Interviewer: How does a nanobody grip a site that mixes greasy and aromatic side chains with polar groups and exposed backbone? The target is the pilus biosynthesis protein PilZ, from Pseudoalteromonadaceae.

Its sequence is: MQELLVDIEDQDELYRSYMPFLKSGGIFIKTNTRFDMGAAVSLRIMLPDALEEEEATGKVVWITPQGAQNSNPPGIGVSFDTEFELLNDKIVKLLGTALNHDKPTYTM

The starting nanobody, numbered sequentially along the chain, is: QVQLVESGGGLVQAGGSLRLSCAASGFTRPIVFAYWYRQAPGKEREWVAAIQLIRGFTEYADSVKGRFTISRDNAKNTVYLQMNSLKPEDTAVYYCYVLSTDDYWGQGTQVTVSA

Computed backbone of the complex, before any changes:
């Protein structure tokens, strides 16, 4: 299982990275590393202004390749495994009313 | 109740074309990603294509790029797989898959490509 280090600098980046439409949530990770669809991954996530990393596991559910036409950065969308609902809840709280926005994200 | 119904499979000669359909109904939340998978006898199920239903972004497995096209008709709540230049290696049961609040798989449709 490959491990990814994810540093999310501010709320705007968190909004663009977050995938709220997934059962347990998910996050888009900018990377040039190649992954297969459905691959299991391990994550170490630094949320905005956090003192400690969050740990999670998940699987690849979306891939944006290099040179994607839509101007999105290359990377992978990762669906959190179901045991990480507390992490998902924390992200939802950090975003607050930003989740009501309809601005584009890295996966929408 | 949620349903995914695949259709359009069949027997076709190598080099031929088929169009698969996946009609979705009964979903209570928006579906953002839809996929086609396939499984040949004795092999693991493998991903074929994906579509992001909101903006229409698509991705493909390397083995089908340039030959297969995934598309959607949001008014009919239906996802398609246009399969061109078919090869015997494409013989498999093709499954529609949606990741939403739960995992939903269709029953599958058989595609057989004869030499």
């Amino acid at each position: 299982m490959q491990e990814l280090l994810v540093d999310i600098e501010d709320q705007d980046e968190l909004y663009r990275s977050y995938m709220p439409f997934l059962k347990s949530g998910g996050i888009f990770i900018k990377t040039n590393t190649r992954f297969d669809m459905g691959a299991a991954v391990s994550l170490r996530i630094m949320l905005p202004d956090a003192l400690e990393e969050e740990e999670a596991t998940g699987k690849v559910v979306w891939i944006t390749p290099q040179g994607a036409q839509n101007s999105n950065p290359p990377g992978i969308g990762v669906s959190f495994d179901t045991e990480f609902e507390l992490l998902n809840d924390k992200i939802v709280k950090l975003l607050g009313t930003a989740l009501n926005h309809d601005k584009p994200t890295y996966t929408m | 109740q949620v349903q995914l119904v695949e259709s359009g499979g069949g027997l076709v000669q190598a080099g031929g074309s088929l169009r698969l359909s996946c009609a979705a109904s009964g979903f209570t939340r928006p579906i953002v990603f839809a996929y086609w998978y396939r499984q040949a006898p004795g092999k693991e199920r493998e991903w074929v294509a994906a579509i992001q239903l909101i903006r229409g972004f698509t991705e493909y497995a390397d083995s089908v790029k340039g030959r297969f096209t995934i598309s959607r008709d949001n008014a009919k709540n239906t996802v398609y797989l246009q399969m061109n230049s078919l090869k015997p290696e494409d013989t498999a049961v093709y499954y529609c898959y949606v990741l939403s609040t739960d995992d939903y798989w269709g029953q599958g449709t058989q595609v057989t490509v004869s030499a």

Designer: By matching both shape and hydrogen bonding. All the structures and binding effects here come from computation, not from laboratory measurement. Each mutant of the nanobody is compared with the baseline, the best design up to that point.

Interviewer: Does threonine 101 to isoleucine, in CDR3, hold the target more firmly?

Designer: No, about as firmly in the prediction. Both side chains only graze the target's Lys23, so the greasier one finds nothing new.

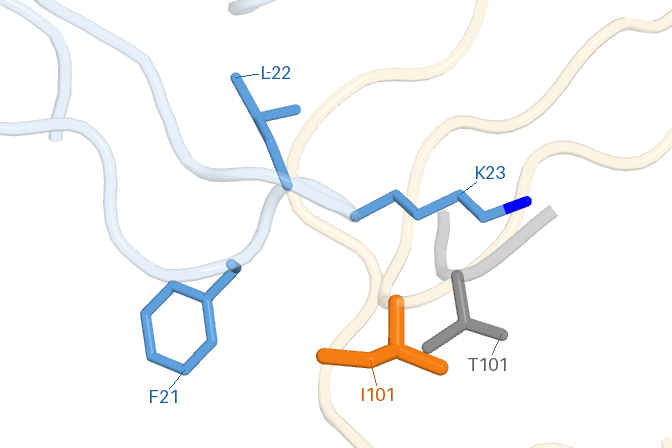
Threonine 101 to isoleucine near Phe21, Leu22 and Lys23, with the old side chain gray, the new one orange and target residues blue. These views use one predicted model apiece and draw its polar contacts as dashes; the description keeps to bonds found in a majority of the models.

Interviewer: How would you classify predicted binding after arginine 55 to threonine, in CDR2?

Designer: Decreased. Arg55 lies against the target's Met108 and hydrogen bonds to its backbone. Threonine keeps the contact but loses the bond, probably for lack of reach.

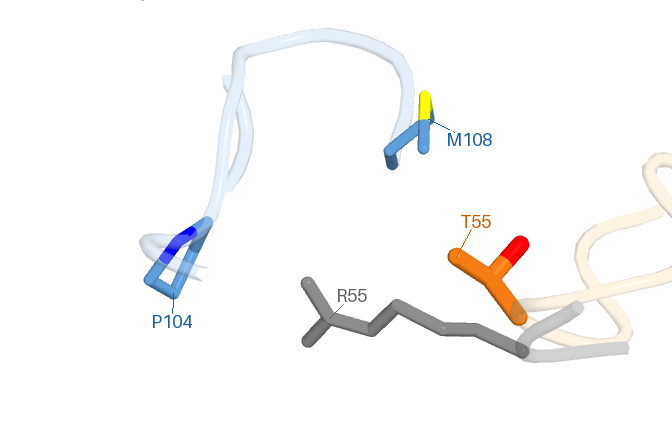
Arginine 55 to threonine, with the target's Pro104 and Met108.

Interviewer: Does threonine 101 to tyrosine help or harm?

Designer: It is predicted to help, and becomes the baseline. Where threonine grazed the target's Lys23, tyrosine rests against Leu22 and Lys23 and forms a backbone-to-backbone hydrogen bond with Lys23. The broad ring may settle the two loops together.

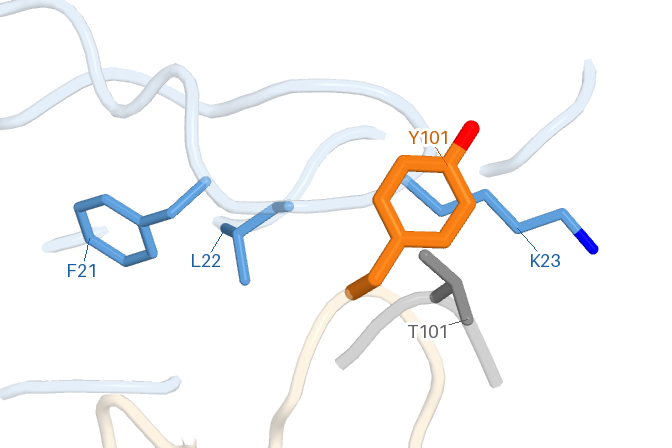
Threonine 101 to tyrosine, with the target's Phe21, Leu22 and Lys23.

Interviewer: What does phenylalanine 57 to aspartate, in CDR2, do to affinity?

Designer: Predicted affinity holds steady, so Phe57 stays. The ring touches the target's Trp62 and Asn70. Aspartate still meets Trp62 and hydrogen bonds to Asn70, but the binder's Arg55 loses its bond to Met108. Gain and loss may cancel.

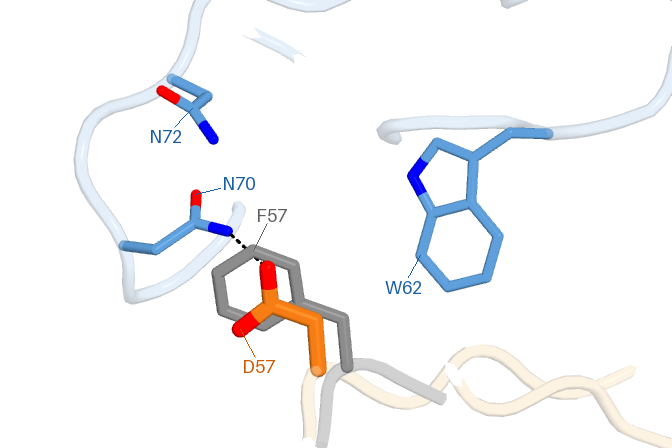
Phenylalanine 57 to aspartate, with the target's Trp62, Asn70 and Asn72.

Interviewer: Is the grip firmer with leucine 99 to isoleucine, in CDR3?

Designer: It is modelled as about equally firm. Either isomer covers the target's hydrophobic Leu22 and Val61. A new contact between the binder's Asp102 and the target's Lys23 brings no clear benefit.

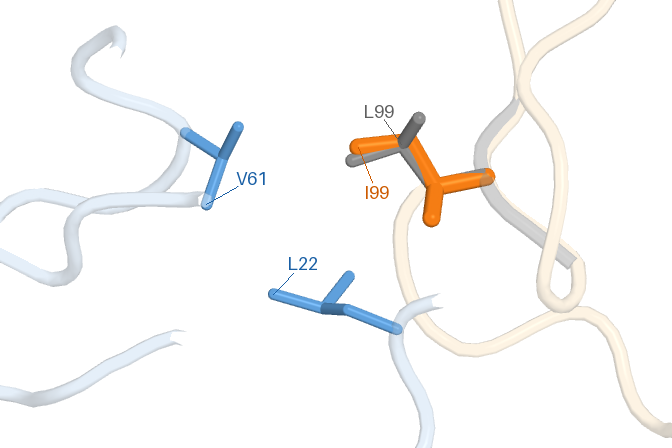
Leucine 99 to isoleucine, with the target's Leu22 and Val61.

Interviewer: Where does tyrosine 35 to phenylalanine, in CDR1, leave binding?

Designer: Decreased, in the prediction. Tyr35 leans on the target's Met37 and hydrogen bonds to the backbone of Val61. Phenylalanine keeps Met37 and adds Trp62, but lacks the hydroxyl, which suggests the bond is worth more than the added contact.

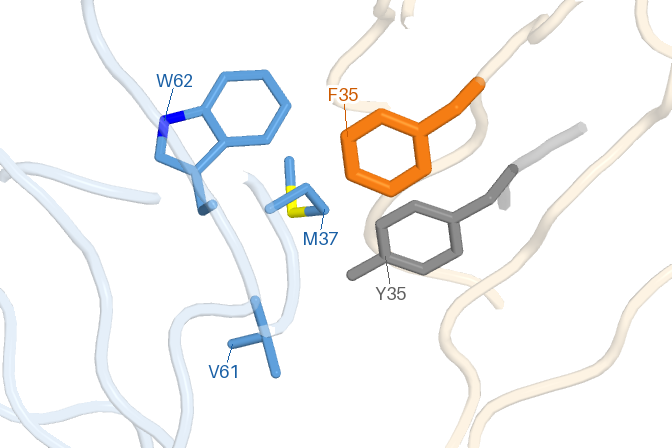
Tyrosine 35 to phenylalanine, with the target's Met37, Val61 and Trp62.

Interviewer: Take phenylalanine 33 to tryptophan, in CDR1, with arginine 55 to glutamine and phenylalanine 57 to isoleucine. Help or harm?

Designer: Predicted harm. Of Phe33's target partners, Met19, Phe21, Val61 and Trp62, tryptophan keeps only Trp62. Gln55 loses the bond to Met108, and Ile57 trades Trp62 for Gln69. The nanobody shifts, and its Tyr35 loses the bond to Val61. No single replacement can be blamed.

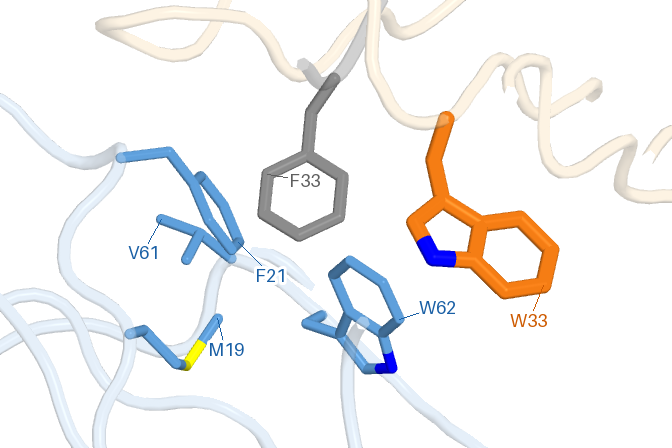
Phenylalanine 33 to tryptophan, with the target's Met19, Phe21, Val61 and Trp62.

Interviewer: How does affinity respond to phenylalanine 33 to tyrosine alone?

Designer: Computed affinity falls. The ring gives up the target's Phe21 and Val61 for Leu22, which the binder's Tyr101 no longer touches. This hydrophobic patch seems to accommodate a hydroxyl poorly.

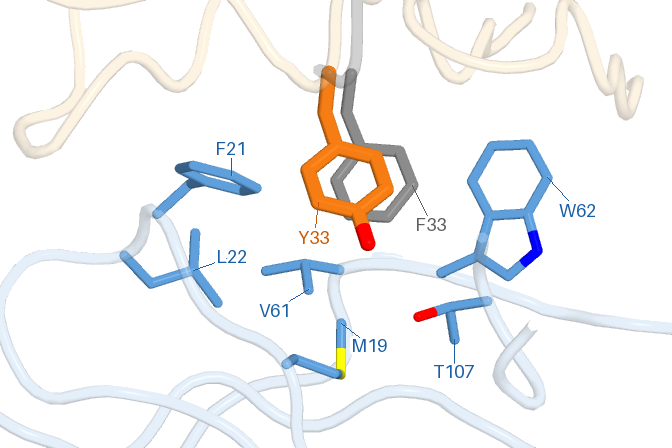
Phenylalanine 33 to tyrosine, with target residues including Phe21, Leu22, Val61 and Trp62.

Interviewer: Does leucine 53 to isoleucine, in CDR2, give a firmer hold?

Designer: Yes, a firmer predicted hold, and this is the new baseline. Neither residue makes lasting contact with the target, so the contacts don't explain it. An effect on loop shape is only a guess.

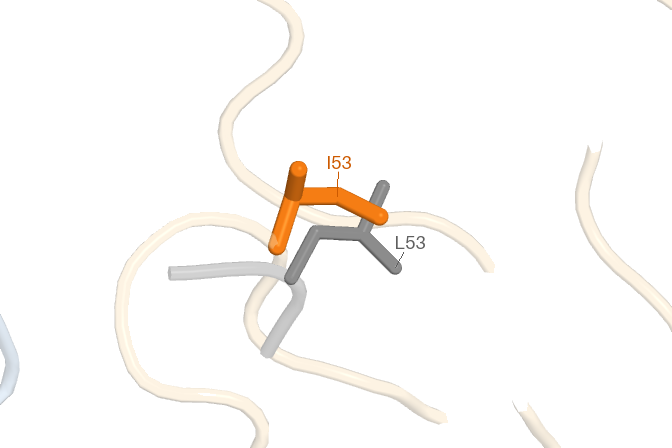
Leucine 53 to isoleucine, with no target residue near enough to draw.

Interviewer: How do you classify its neighbour, isoleucine 54 to glutamine?

Designer: Predicted binding is decreased. Ile54 rests on the target's Phe21, whereas glutamine merely brushes Met108. The binder's Phe33 picks up Phe21, but its Val32 and Gln52 lose Met108, and its Tyr35 loses nonpolar contact with Val61. Those scattered losses may be the cost.

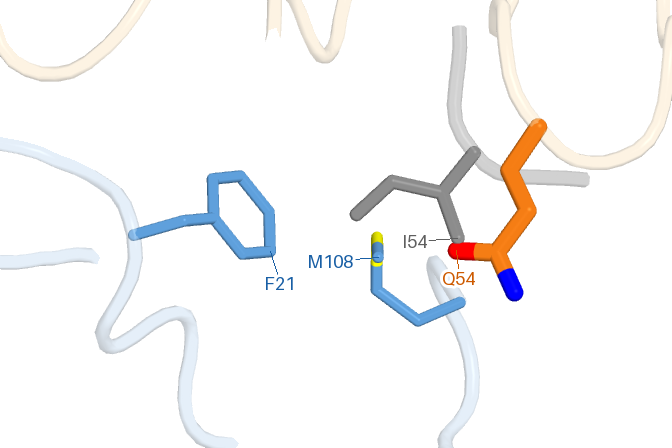
Isoleucine 54 to glutamine, with the target's Phe21 and Met108.

Interviewer: Does it help or harm to combine isoleucine 54 to glutamine, phenylalanine 57 to aspartate and, in CDR3, serine 100 to alanine?

Designer: It helps in the prediction, and all three enter the baseline. Gln54 leaves the target's Phe21 and now sits fully against Met108, while the binder's Phe33 takes up Phe21. Asp57 keeps Trp62 and bonds to Asn70. Position 100 has no steady contact before or after. Separately, Gln54 loses ground and Asp57 is neutral, so context seems to matter, but Ala100 is never tried alone and credit belongs to the set.

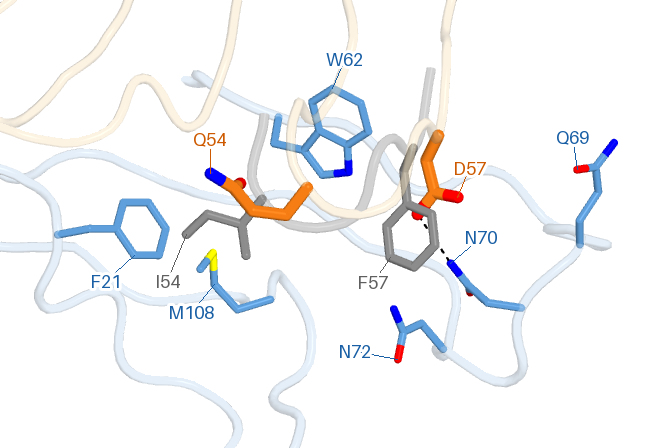
Phenylalanine 57 to aspartate and isoleucine 54 to glutamine, with target residues including Phe21, Trp62, Asn70 and Met108.

Interviewer: What does valine 32 to phenylalanine, in CDR1, do to affinity?

Designer: It lowers predicted affinity sharply. The ring keeps valine's contact with the target's Phe21 and adds Met108, but the binder's Gln52 and Tyr101 lose their bonds to the backbone of Thr107 and Phe21, respectively. The bulk probably wedges these partners apart.

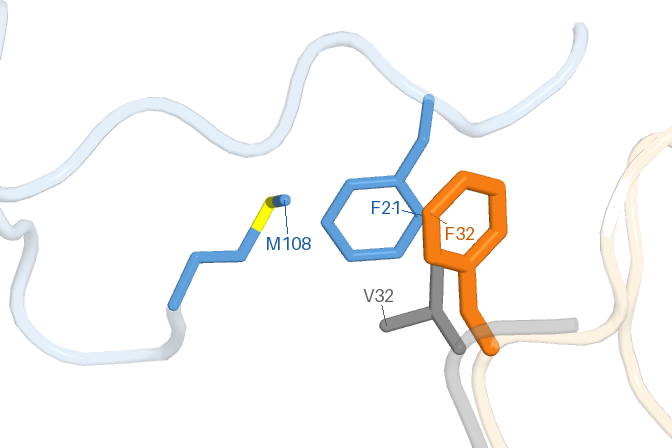
Valine 32 to phenylalanine, with the target's Phe21 and Met108.

Interviewer: Is the target held more firmly after glutamine 52 to lysine, in CDR2?

Designer: No, less firmly, as modelled. Both residues touch the target's Trp62 and hydrogen bond to the Thr107 backbone, so the contacts give no explanation. Shielding a charge from water here may be costly.

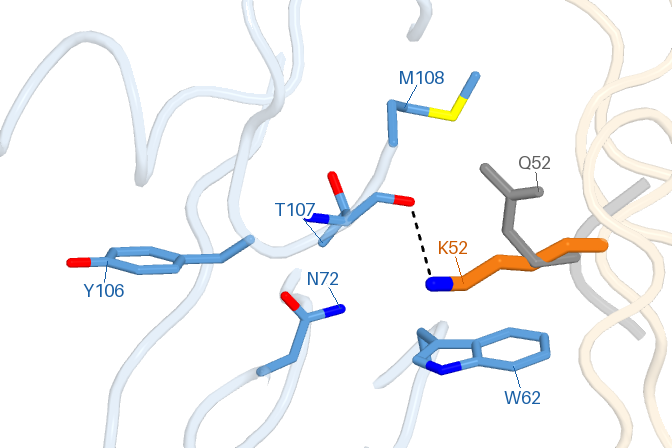
Glutamine 52 to lysine, with target residues including Trp62, Thr107 and Met108.

Interviewer: How would you rate binding with phenylalanine 33 to isoleucine?

Designer: Greatly decreased, by prediction. Phe33 spans the target's Phe21, Val61 and Trp62. Isoleucine reaches only Trp62, which the binder's Ala50 also stops touching. Hydrophobicity apparently needs the right shape here.

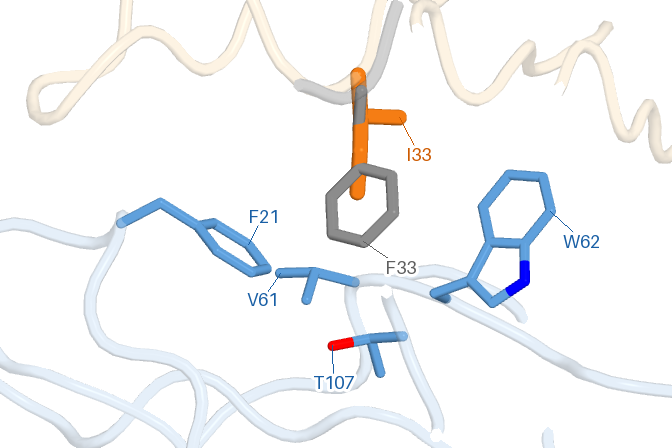
Phenylalanine 33 to isoleucine, with the target's Phe21, Val61, Trp62 and Thr107.

Interviewer: Does glutamine 52 to glutamate help or harm?

Designer: It is expected to harm. Contact with the target's Trp62 survives, but the Thr107 bond goes, and a carboxylate cannot donate hydrogen as the amide can. Together with lysine, this suggests a preference for a neutral donor.

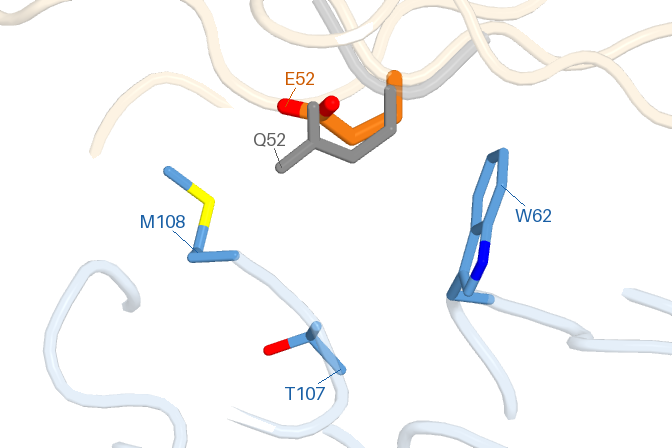
Glutamine 52 to glutamate, with the target's Trp62, Thr107 and Met108.

Interviewer: What happens to affinity with tyrosine 35 to valine, threonine 58 to serine in CDR2, and tyrosine 101 to valine together?

Designer: Computed affinity drops steeply. Val35 exchanges the target's Met37 and Val61, hydrogen bond included, for Trp62. Val101 holds Lys23 but loses Leu22 and the backbone bond to Phe21. Position 58 skims Gln69 instead of Trp62. The nanobody repositions, and its Gln52 loses Trp62 and Thr107. Removing both rings plausibly matters, though the effects can't be separated.

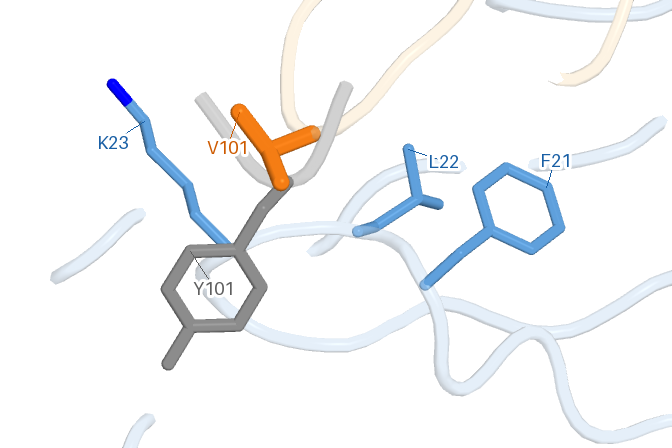
Tyrosine 101 to valine, with the target's Phe21, Leu22 and Lys23.

Interviewer: Does tyrosine 101 to phenylalanine tighten the hold?

Designer: No, the predicted hold is about the same, and Tyr101 stays. Phenylalanine preserves the contacts with the target's Leu22 and Lys23 and the backbone bonds to Phe21 and Lys23. This hydroxyl, unlike that of the binder's Tyr35, looks dispensable.

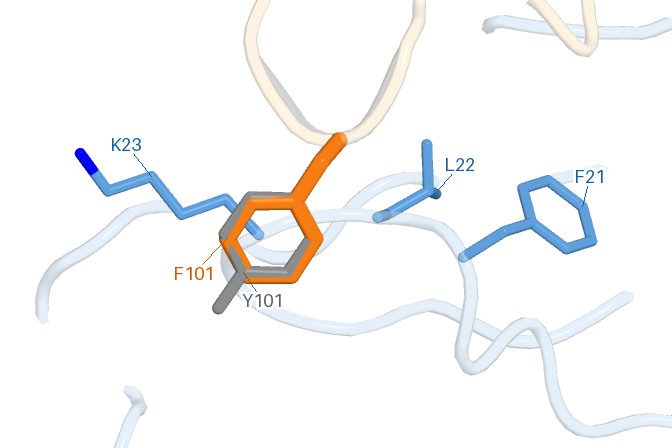
Tyrosine 101 to phenylalanine, with the target's Phe21, Leu22 and Lys23.

Interviewer: How do you classify tyrosine 101 to proline?

Designer: Predicted binding is greatly decreased. Proline touches only the target's Leu22, which the binder's Leu99 loses, and the backbone bonds vanish. Its missing amide hydrogen and constrained backbone probably prevent the loops from pairing.

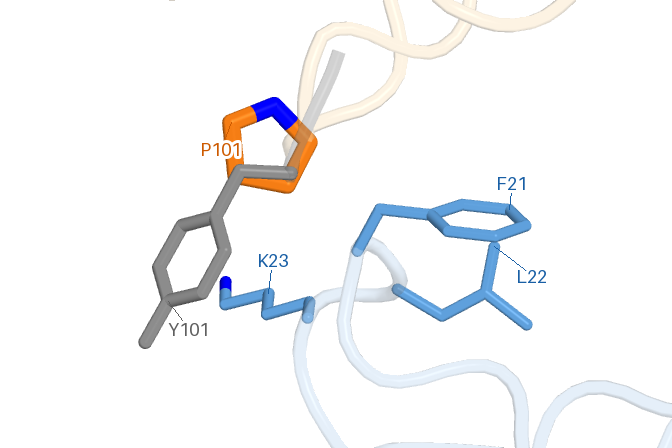
Tyrosine 101 to proline, with the target's Phe21, Leu22 and Lys23.

Interviewer: Which design comes out best overall?

Designer: The one carrying Ile53, Gln54, Asp57, Ala100 and Tyr101. It is predicted to bind far better than the start, with a confidently modelled interface.

Its sequence is: QVQLVESGGGLVQAGGSLRLSCAASGFTRPIVFAYWYRQAPGKEREWVAAIQIQRGDTEYADSVKGRFTISRDNAKNTVYLQMNSLKPEDTAVYYCYVLAYDDYWGQGTQVTVSA

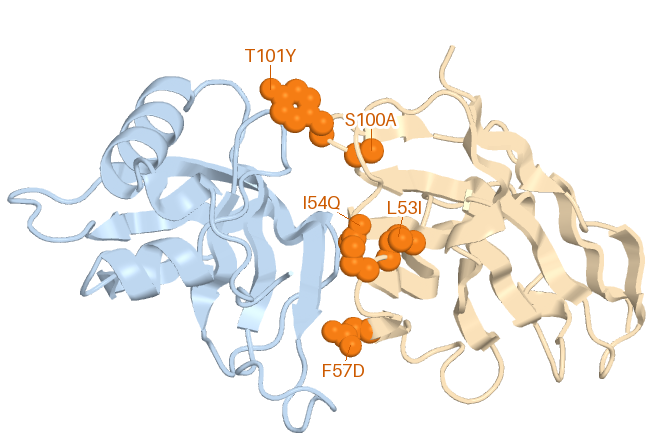
The final complex, with the target pale blue, the binder pale orange and side chains that differ from the start as orange spheres.

Interviewer: So what does this target want from a binder?

Designer: The predictions favor hydrophobic cover for the target's Phe21, Leu22, Val61 and Trp62, supported by hydrogen bonds to its backbone. On the binder, that means phenylalanine at 33, compact valine at 32, and leucine or isoleucine at 99. Tyr35, Gln52 and Arg55 bond to the backbone of the target's Val61, Thr107 and Met108, respectively. Binder position 101 suits tyrosine or phenylalanine, with its backbone free to pair with the target's Phe21 and Lys23. Ile53 is favored for unclear reasons, and Gln54, Asp57 and Ala100 as a set.

The predictions argue against bulk at 32, tyrosine or isoleucine at 33, losing the hydroxyl at 35, either charge at 52, a short side chain at 55 and proline at 101.